The binder covers a surface of DNA-binding protein HU made of helices and neighboring strands, where hydrophobic side chains lie among charged ones. All structures and shifts in binding described here come from computation, not from measurement.

Target: MTTKAELVTAIAEKAGINKNQAKDALEAFIEAVTDSLKSGQDVRLVGFGTFKAVTRAAGTARNPRTGETVNRPASKTARFQVGEGLKSSLNS

Starting binder, the first baseline: MTPKDYFTEAMILILEGASKKELERLLKETDDALMNAVKNGASEDDSFTLVIALAMLNDYIRAMDGLPPGEPLPSVELYKEIVKNQ

This is the structural model for those sequences.
Amino acid sequence: MTTKAELVTAIAEKAGINKNQAKDALEAFIEAVTDSLKSGQDVRLVGFGTFKAVTRAAGTARNPRTGETVNRPASKTARFQVGEGLKSSLNS
Amino acid sequence: MTPKDYFTEAMILILEGASKKELERLLKETDDALMNAVKNGASEDDSFTLVIALAMLNDYIRAMDGLPPGEPLPSVELYKEIVKNQ
């Protein structure tokens, strides 16, 4: 229901900053989380949850029907661990 | 919507206690966005922001069902299709 624009307005009001500063802060937050997980660092937000960095090692696989061997590059992904405060909201 | 918009919307829905149906709708939209970003050669940062948004939604939906994080995501199925077809 809340839009990005409404969220930015709420941040501006709560932090006592203008809307441009609030928008920049929101975007910087998202970039910081992205950069942290790319570097293998988790981001824990108490009351919300933990963004967890997950790295899958490079390897090989063989197609048993064709016999072809293929290389799988190392890859990165993410997990999200729901925080205890949010778990209480799930039951409300 | 940009990758940051998907991330933002995912957080908003989670914080507002949105229904499973609304979360699943956004999950599908975010997965489609990741597929398009990969096909169109989006930056690594843009693609990974979408991966994080997907993880947030998928793992939260799983928590609604009492399940641990880590259920396969549609973007993970793209990796699986690469291996399967090779």

## Mutant 1

Problem: Binder Lys84, in helix 4, has no lasting target contact. What does p.Lys84Ile do?

Solution: The mutant ranks level with the baseline and is set aside. Isoleucine rests against target Arg72 and Pro73, but this contact apparently adds little.

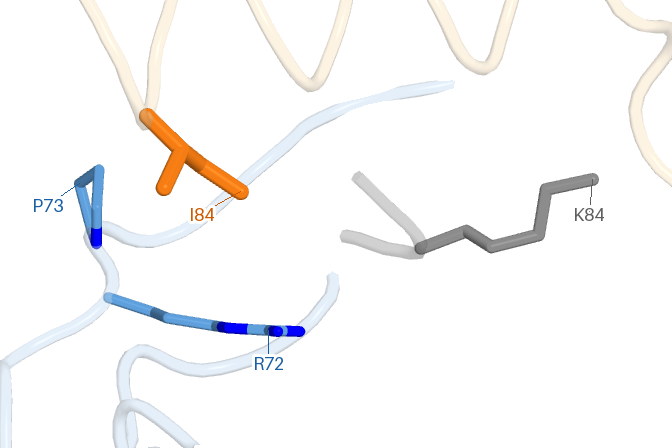
Binder p.Lys84Ile near target Arg72 and Pro73, with the old side chain gray, the new one orange and target residues blue. Dashes in these pictures mark polar contacts in a single prediction; some don't hold up in repeat predictions, and the text doesn't count them.

## Mutant 2

Problem: Binder Tyr79, in helix 4, makes no steady contact. Does p.Tyr79Phe matter?

Solution: The modelled interaction is essentially unchanged, and tyrosine stays. Phenylalanine finds no partner either, so the hydroxyl seems unimportant here.

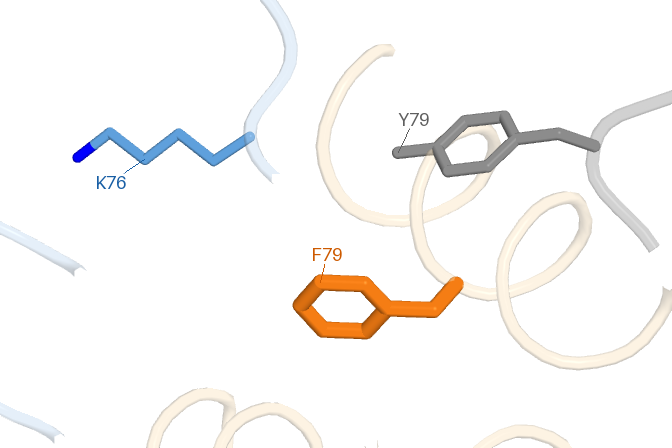
Binder p.Tyr79Phe with target Lys76.

## Mutant 3

Problem: Binder Met56, in helix 3, nestles against target Phe48, Phe51 and Phe80. How does p.Met56Trp fare?

Solution: The calculation strongly disfavors it. Tryptophan meets the same phenylalanines, and binder Pro69 reaches target Arg79, but binder Met11, Ile14 and Phe48 lose contacts. The rigid ring probably crowds a space that flexible methionine fits.

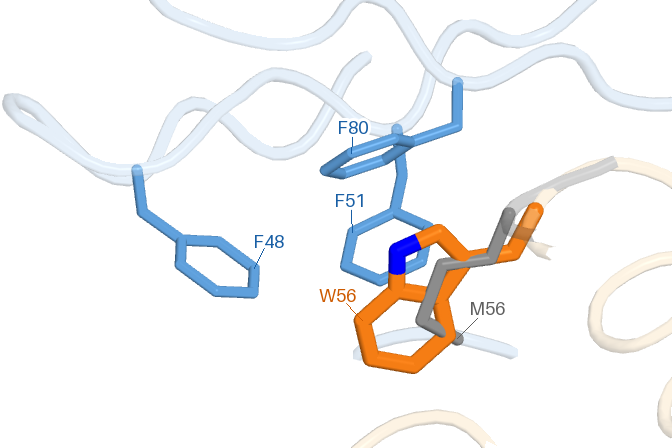
Binder p.Met56Trp with target Phe48, Phe51 and Phe80.

## Mutant 4

Problem: Binder Asn36 has no steady partner, Glu44 forms a salt bridge with target Lys38, and Asp59 hydrogen-bonds to the backbone of target Phe80. What follows from p.Asn36Asp + p.Glu44Asp + p.Asp59Gln?

Solution: The mutant ranks far lower, with no reliable pose. Disturbed polar contacts may be responsible, but the changes cannot be separated.

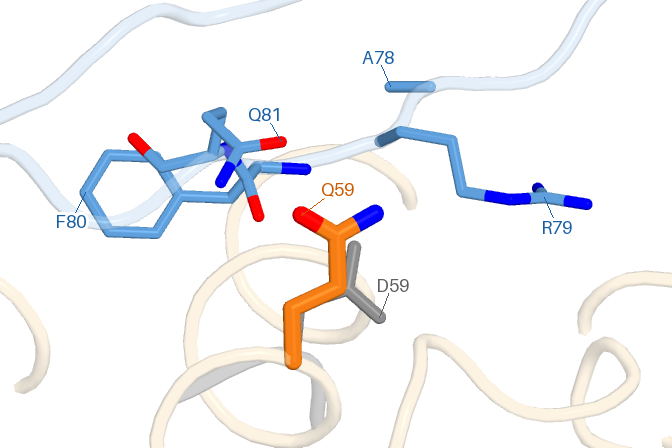
Binder p.Asp59Gln with target Ala78, Arg79, Phe80 and Gln81.

## Mutant 5

Problem: Binder Asp59, in helix 3, touches target Phe80 and bonds to its backbone. What about p.Asp59Glu alone?

Solution: The ranking hardly moves, and aspartate is kept. Glutamate still touches Phe80, but the hydrogen bond goes, as do the contacts of binder Ala55 and Ala63 with target Ala78 and Val82. That bond appears dispensable, at least with an acid here.

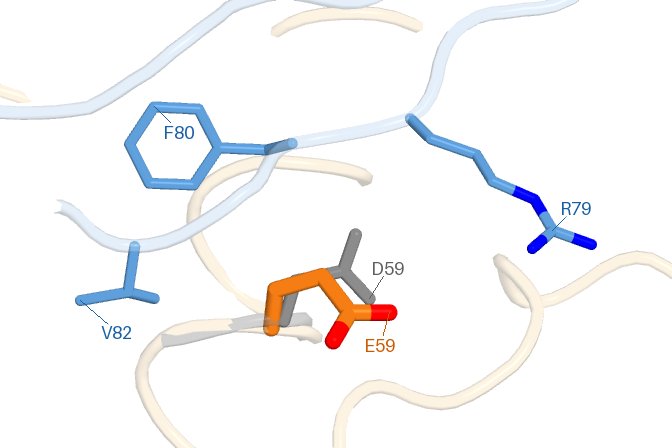
Binder p.Asp59Glu with target Arg79, Phe80 and Val82.

## Mutant 6

Problem: Binder Phe7, in helix 1, sits against target Phe29, Ile30, Val33 and Phe51. Binder Val51 grazes target Thr77 and Ala78, and Asp59 meets target Phe80. What does p.Phe7Tyr + p.Val51Thr + p.Asp59Ile do?

Solution: It is computed to be highly unfavorable, and its placement is uncertain. Burying a hydroxyl among hydrophobic residues could be costly, though any of these changes might contribute.

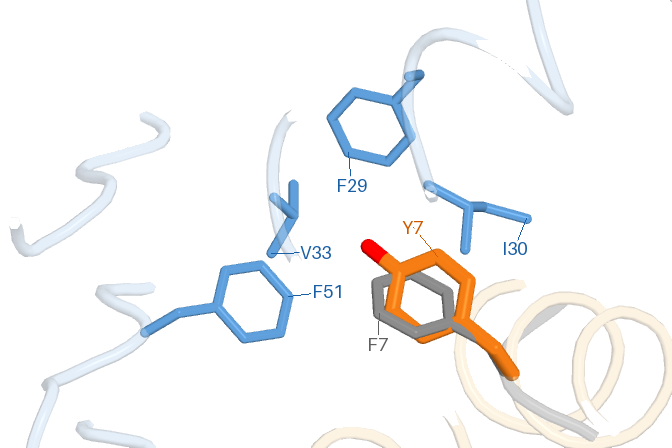
Binder p.Phe7Tyr with target Phe29, Ile30, Val33 and Phe51.

## Mutant 7

Problem: Binder Asp45, in helix 3, pairs with target Lys38 but lies near the like-charged target Asp35. What is the effect of p.Asp45Ser?

Solution: The calculation has no real preference, so the baseline stands. Serine hydrogen-bonds to Lys38, and relief from repulsion may offset the lost salt bridge.

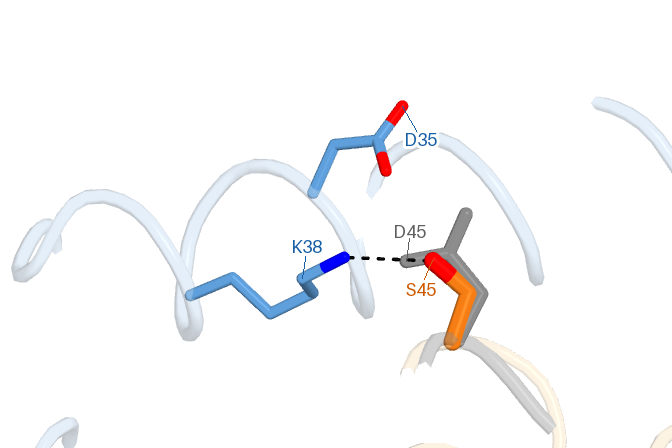
Binder p.Asp45Ser with target Asp35 and Lys38.

## Mutant 8

Problem: Binder Phe48, in helix 3, lies among target Thr34, Leu37, Lys38, Lys76 and Thr77. How does p.Phe48Tyr compare?

Solution: The modelled interaction gets much weaker. Tyrosine only brushes Lys76, while binder Glu44 loses its salt bridge and Glu16 its packing on target Thr2. The site likely has no room for the hydroxyl.

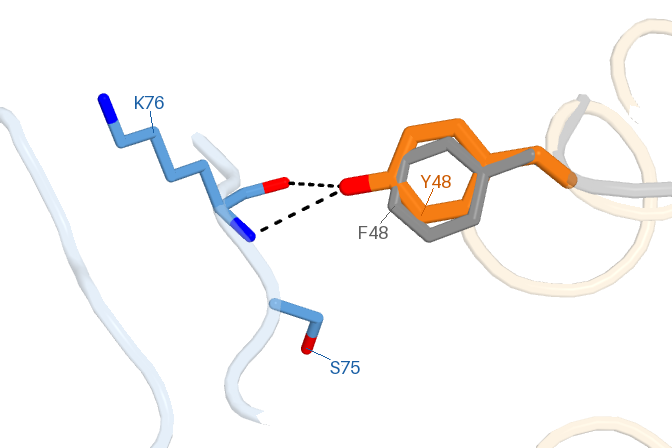
Binder p.Phe48Tyr with target Ser75 and Lys76.

## Mutant 9

Problem: Binder Lys4, in helix 1, lies along target Glu27, Ile30 and Glu31, forming a salt bridge with Glu31. What happens with p.Lys4Ser?

Solution: This change is predicted to destabilize the complex greatly, and no dependable pose emerges. Serine presumably lacks both the reach and the charge for this acidic patch.

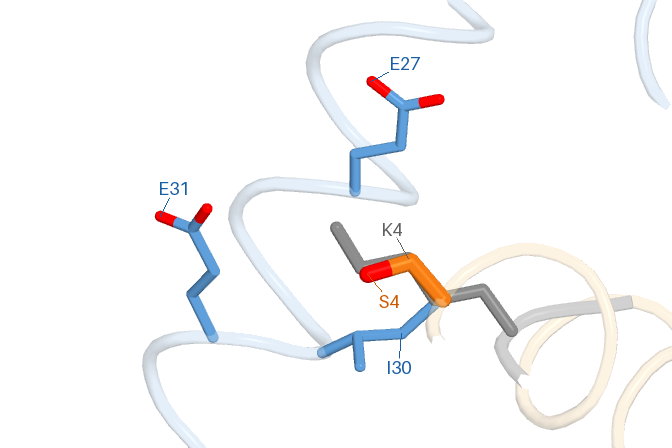
Binder p.Lys4Ser with target Glu27, Ile30 and Glu31.

## Mutant 10

Problem: Binder Phe7 occupies its hydrophobic site, Ala55 touches target Ala78 and Arg79, and Met64 touches target Leu90. What does p.Phe7Tyr + p.Ala55Gly + p.Met64Asn give?

Solution: It ranks far below the baseline and cannot be placed confidently. Glycine may loosen helix 3, and the other changes add polarity at hydrophobic contacts, but their shares are unknown.

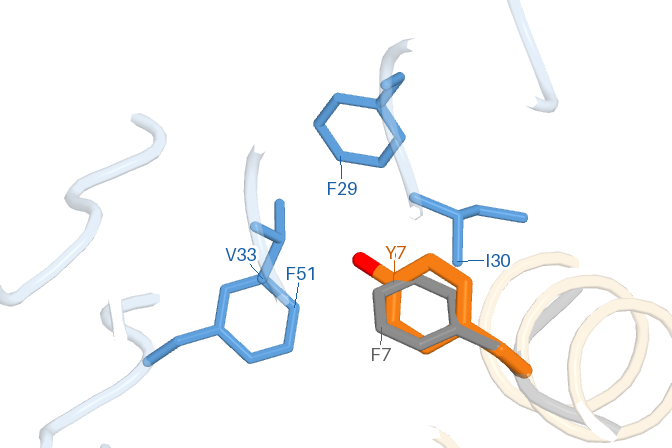
Binder p.Phe7Tyr beside target Phe29, Ile30, Val33 and Phe51.

## Mutant 11

Problem: Binder Ser75, in the loop before helix 4, has no steady target contact. What does p.Ser75Asp do?

Solution: The calculation favors it, and it becomes the baseline. Aspartate forms a salt bridge with target Arg72 and a hydrogen bond with target Ser75. Binder Asp32, Ile52 and Pro69 also gain contacts with target Arg65, Val33 and Arg79, respectively. The new charge pair plausibly anchors the loop.

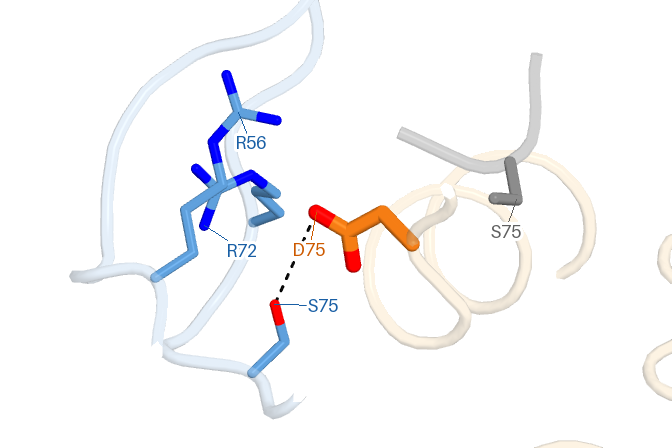
Binder p.Ser75Asp with target Arg56, Arg72 and Ser75.

## Mutant 12

Problem: Binder Phe7 fills its hydrophobic site, Val51 rests on target Thr77, and Tyr60 on target Val82 and Leu90. How does p.Phe7Tyr + p.Val51Glu + p.Tyr60Phe fare?

Solution: It is heavily disfavored by the calculation, with no trustworthy pose. A partly buried glutamate could be costly. Tyr7 recurs in such results, but never alone, so it remains only a suspect.

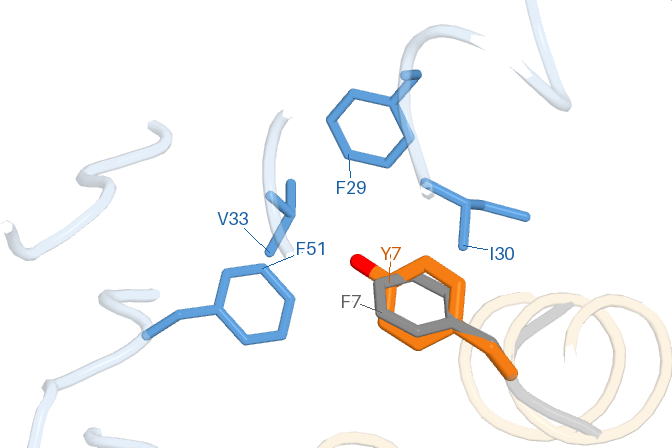
Binder p.Phe7Tyr among target Phe29, Ile30, Val33 and Phe51.

## Mutant 13

Problem: Binder Glu16 touches target Met1 and hydrogen-bonds to target Thr2. Binder Ala55 meets target Ala78 and Arg79, and binder Glu77 meets target Pro73 and Ser75. What follows from p.Glu16Arg + p.Ala55Val + p.Glu77Asp?

Solution: The mutant ranks lower. Val55 and Asp77 keep their partners, but Arg16 merely skims Met1, and binder Leu13, Val51 and Ile52 lose contacts. Losing the Thr2 bonds is a plausible cause, though not an isolated one.

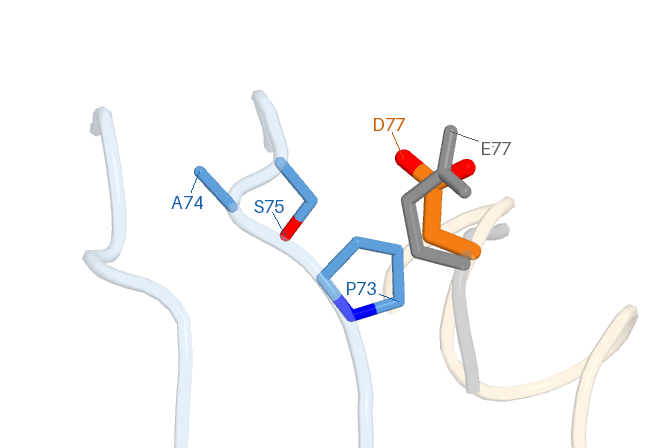
Binder p.Glu77Asp with target Pro73, Ala74 and Ser75.

## Mutant 14

Problem: In binder helix 2, Glu24 has no steady partner and Met35 touches target Arg65. The backbone of binder loop residue Pro74 bonds to target Thr77. What does p.Glu24Lys + p.Met35Tyr + p.Pro74Tyr do?

Solution: The modelled interaction gets stronger, and this mutant becomes the baseline. Lys24 makes no steady contact, Tyr35 lies on Arg65, and Tyr74 keeps the backbone bond while reaching target Pro64. Binder Asp31 gains contact with target Arg65, and binder Pro72 with target Arg56 and Thr77. Binder Glu44 lets go of target Lys38, and Phe7 of target Phe29. Aromatic rings suit arginine and proline, which may explain the gain, but no change earns individual credit.

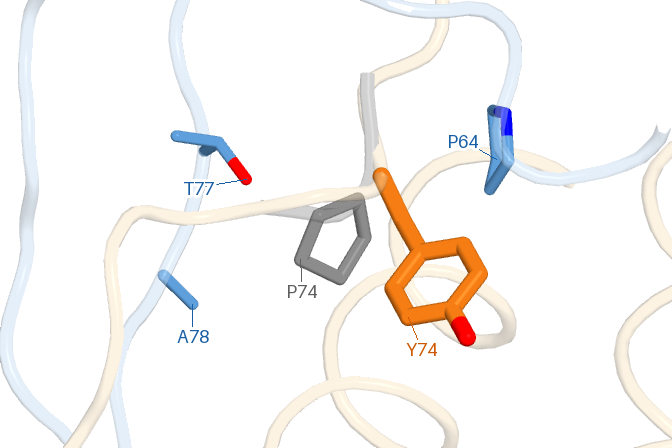
Binder p.Pro74Tyr with target Pro64, Thr77 and Ala78.

## Mutant 15

Problem: Binder Leu13 touches target Met1, Ile14 touches target Phe48 and Leu86, and Ile82 touches target Asn63. What is the effect of p.Leu13Val + p.Ile14Ala + p.Ile82Asn?

Solution: The set is predicted to destabilize the complex severely, leaving the pose in doubt. Each change removes hydrophobic surface, a likely combined cause.

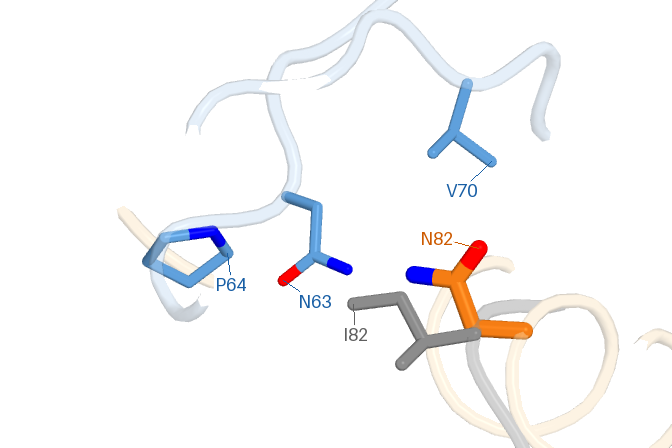
Binder p.Ile82Asn with target Asn63, Pro64 and Val70.

## Mutant 16

Problem: Binder Glu9, in helix 1, has no lasting target contact. Does p.Glu9Ser matter?

Solution: It ranks about even with the baseline and is not adopted. Serine has no steady partner either. Binder Asp31 gains a backbone hydrogen bond with target Arg65, without evident benefit.

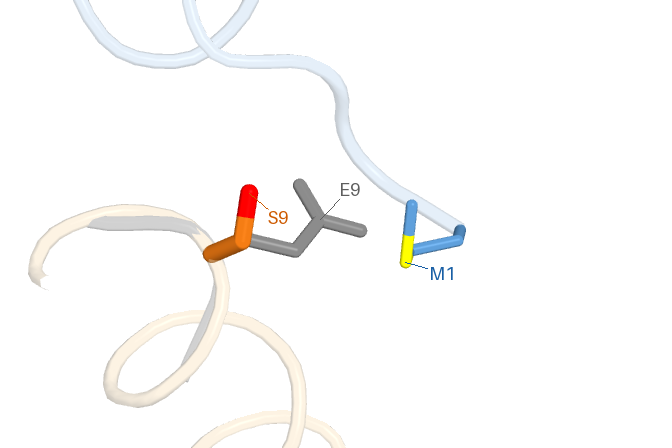
Binder p.Glu9Ser with target Met1.

## What the predictions favor

The best design is mutant 14, carrying p.Glu24Lys + p.Met35Tyr + p.Pro74Tyr + p.Ser75Asp. It ranks far higher than the start, and its predicted interface is confident.

Final binder: MTPKDYFTEAMILILEGASKKELKRLLKETDDALYNAVKNGASEDDSFTLVIALAMLNDYIRAMDGLPPGEPLYDVELYKEIVKNQ

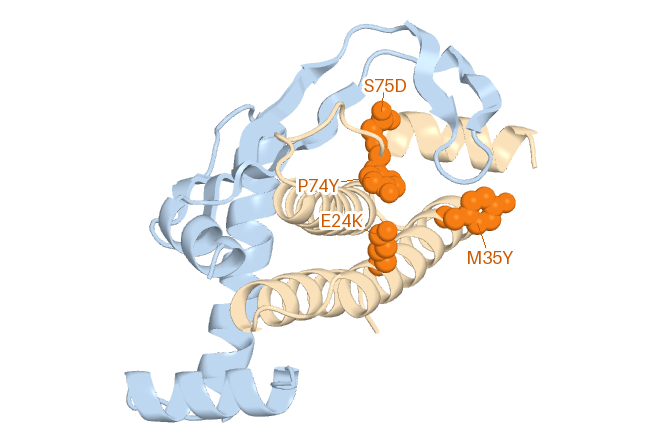
The final complex, with the target pale blue, the binder pale orange and side chains that differ from the start as orange spheres.

The predictions favor a closely fitted hydrophobic core. At binder position 48, they prefer phenylalanine to tyrosine beside target Thr34 and Leu37. At 56, they prefer methionine to tryptophan against the target's phenylalanines. Binder Phe7 and Ile14 also line this core, though the evidence for keeping them comes from combined changes.

Around the core, they favor complementary charges: binder Lys4 by target Glu31, and binder Asp75 by target Arg72. Binder Glu16 bonding to target Thr2, and tyrosines at 35 and 74 against target Arg65 and Pro64, have support only from grouped changes. Binder positions 9, 45, 59, 79 and 84 tolerate the single changes tried. The predictions argue against enlarging snug core residues, swapping Lys4 for a short neutral side chain, and stripping several hydrophobic contacts at once.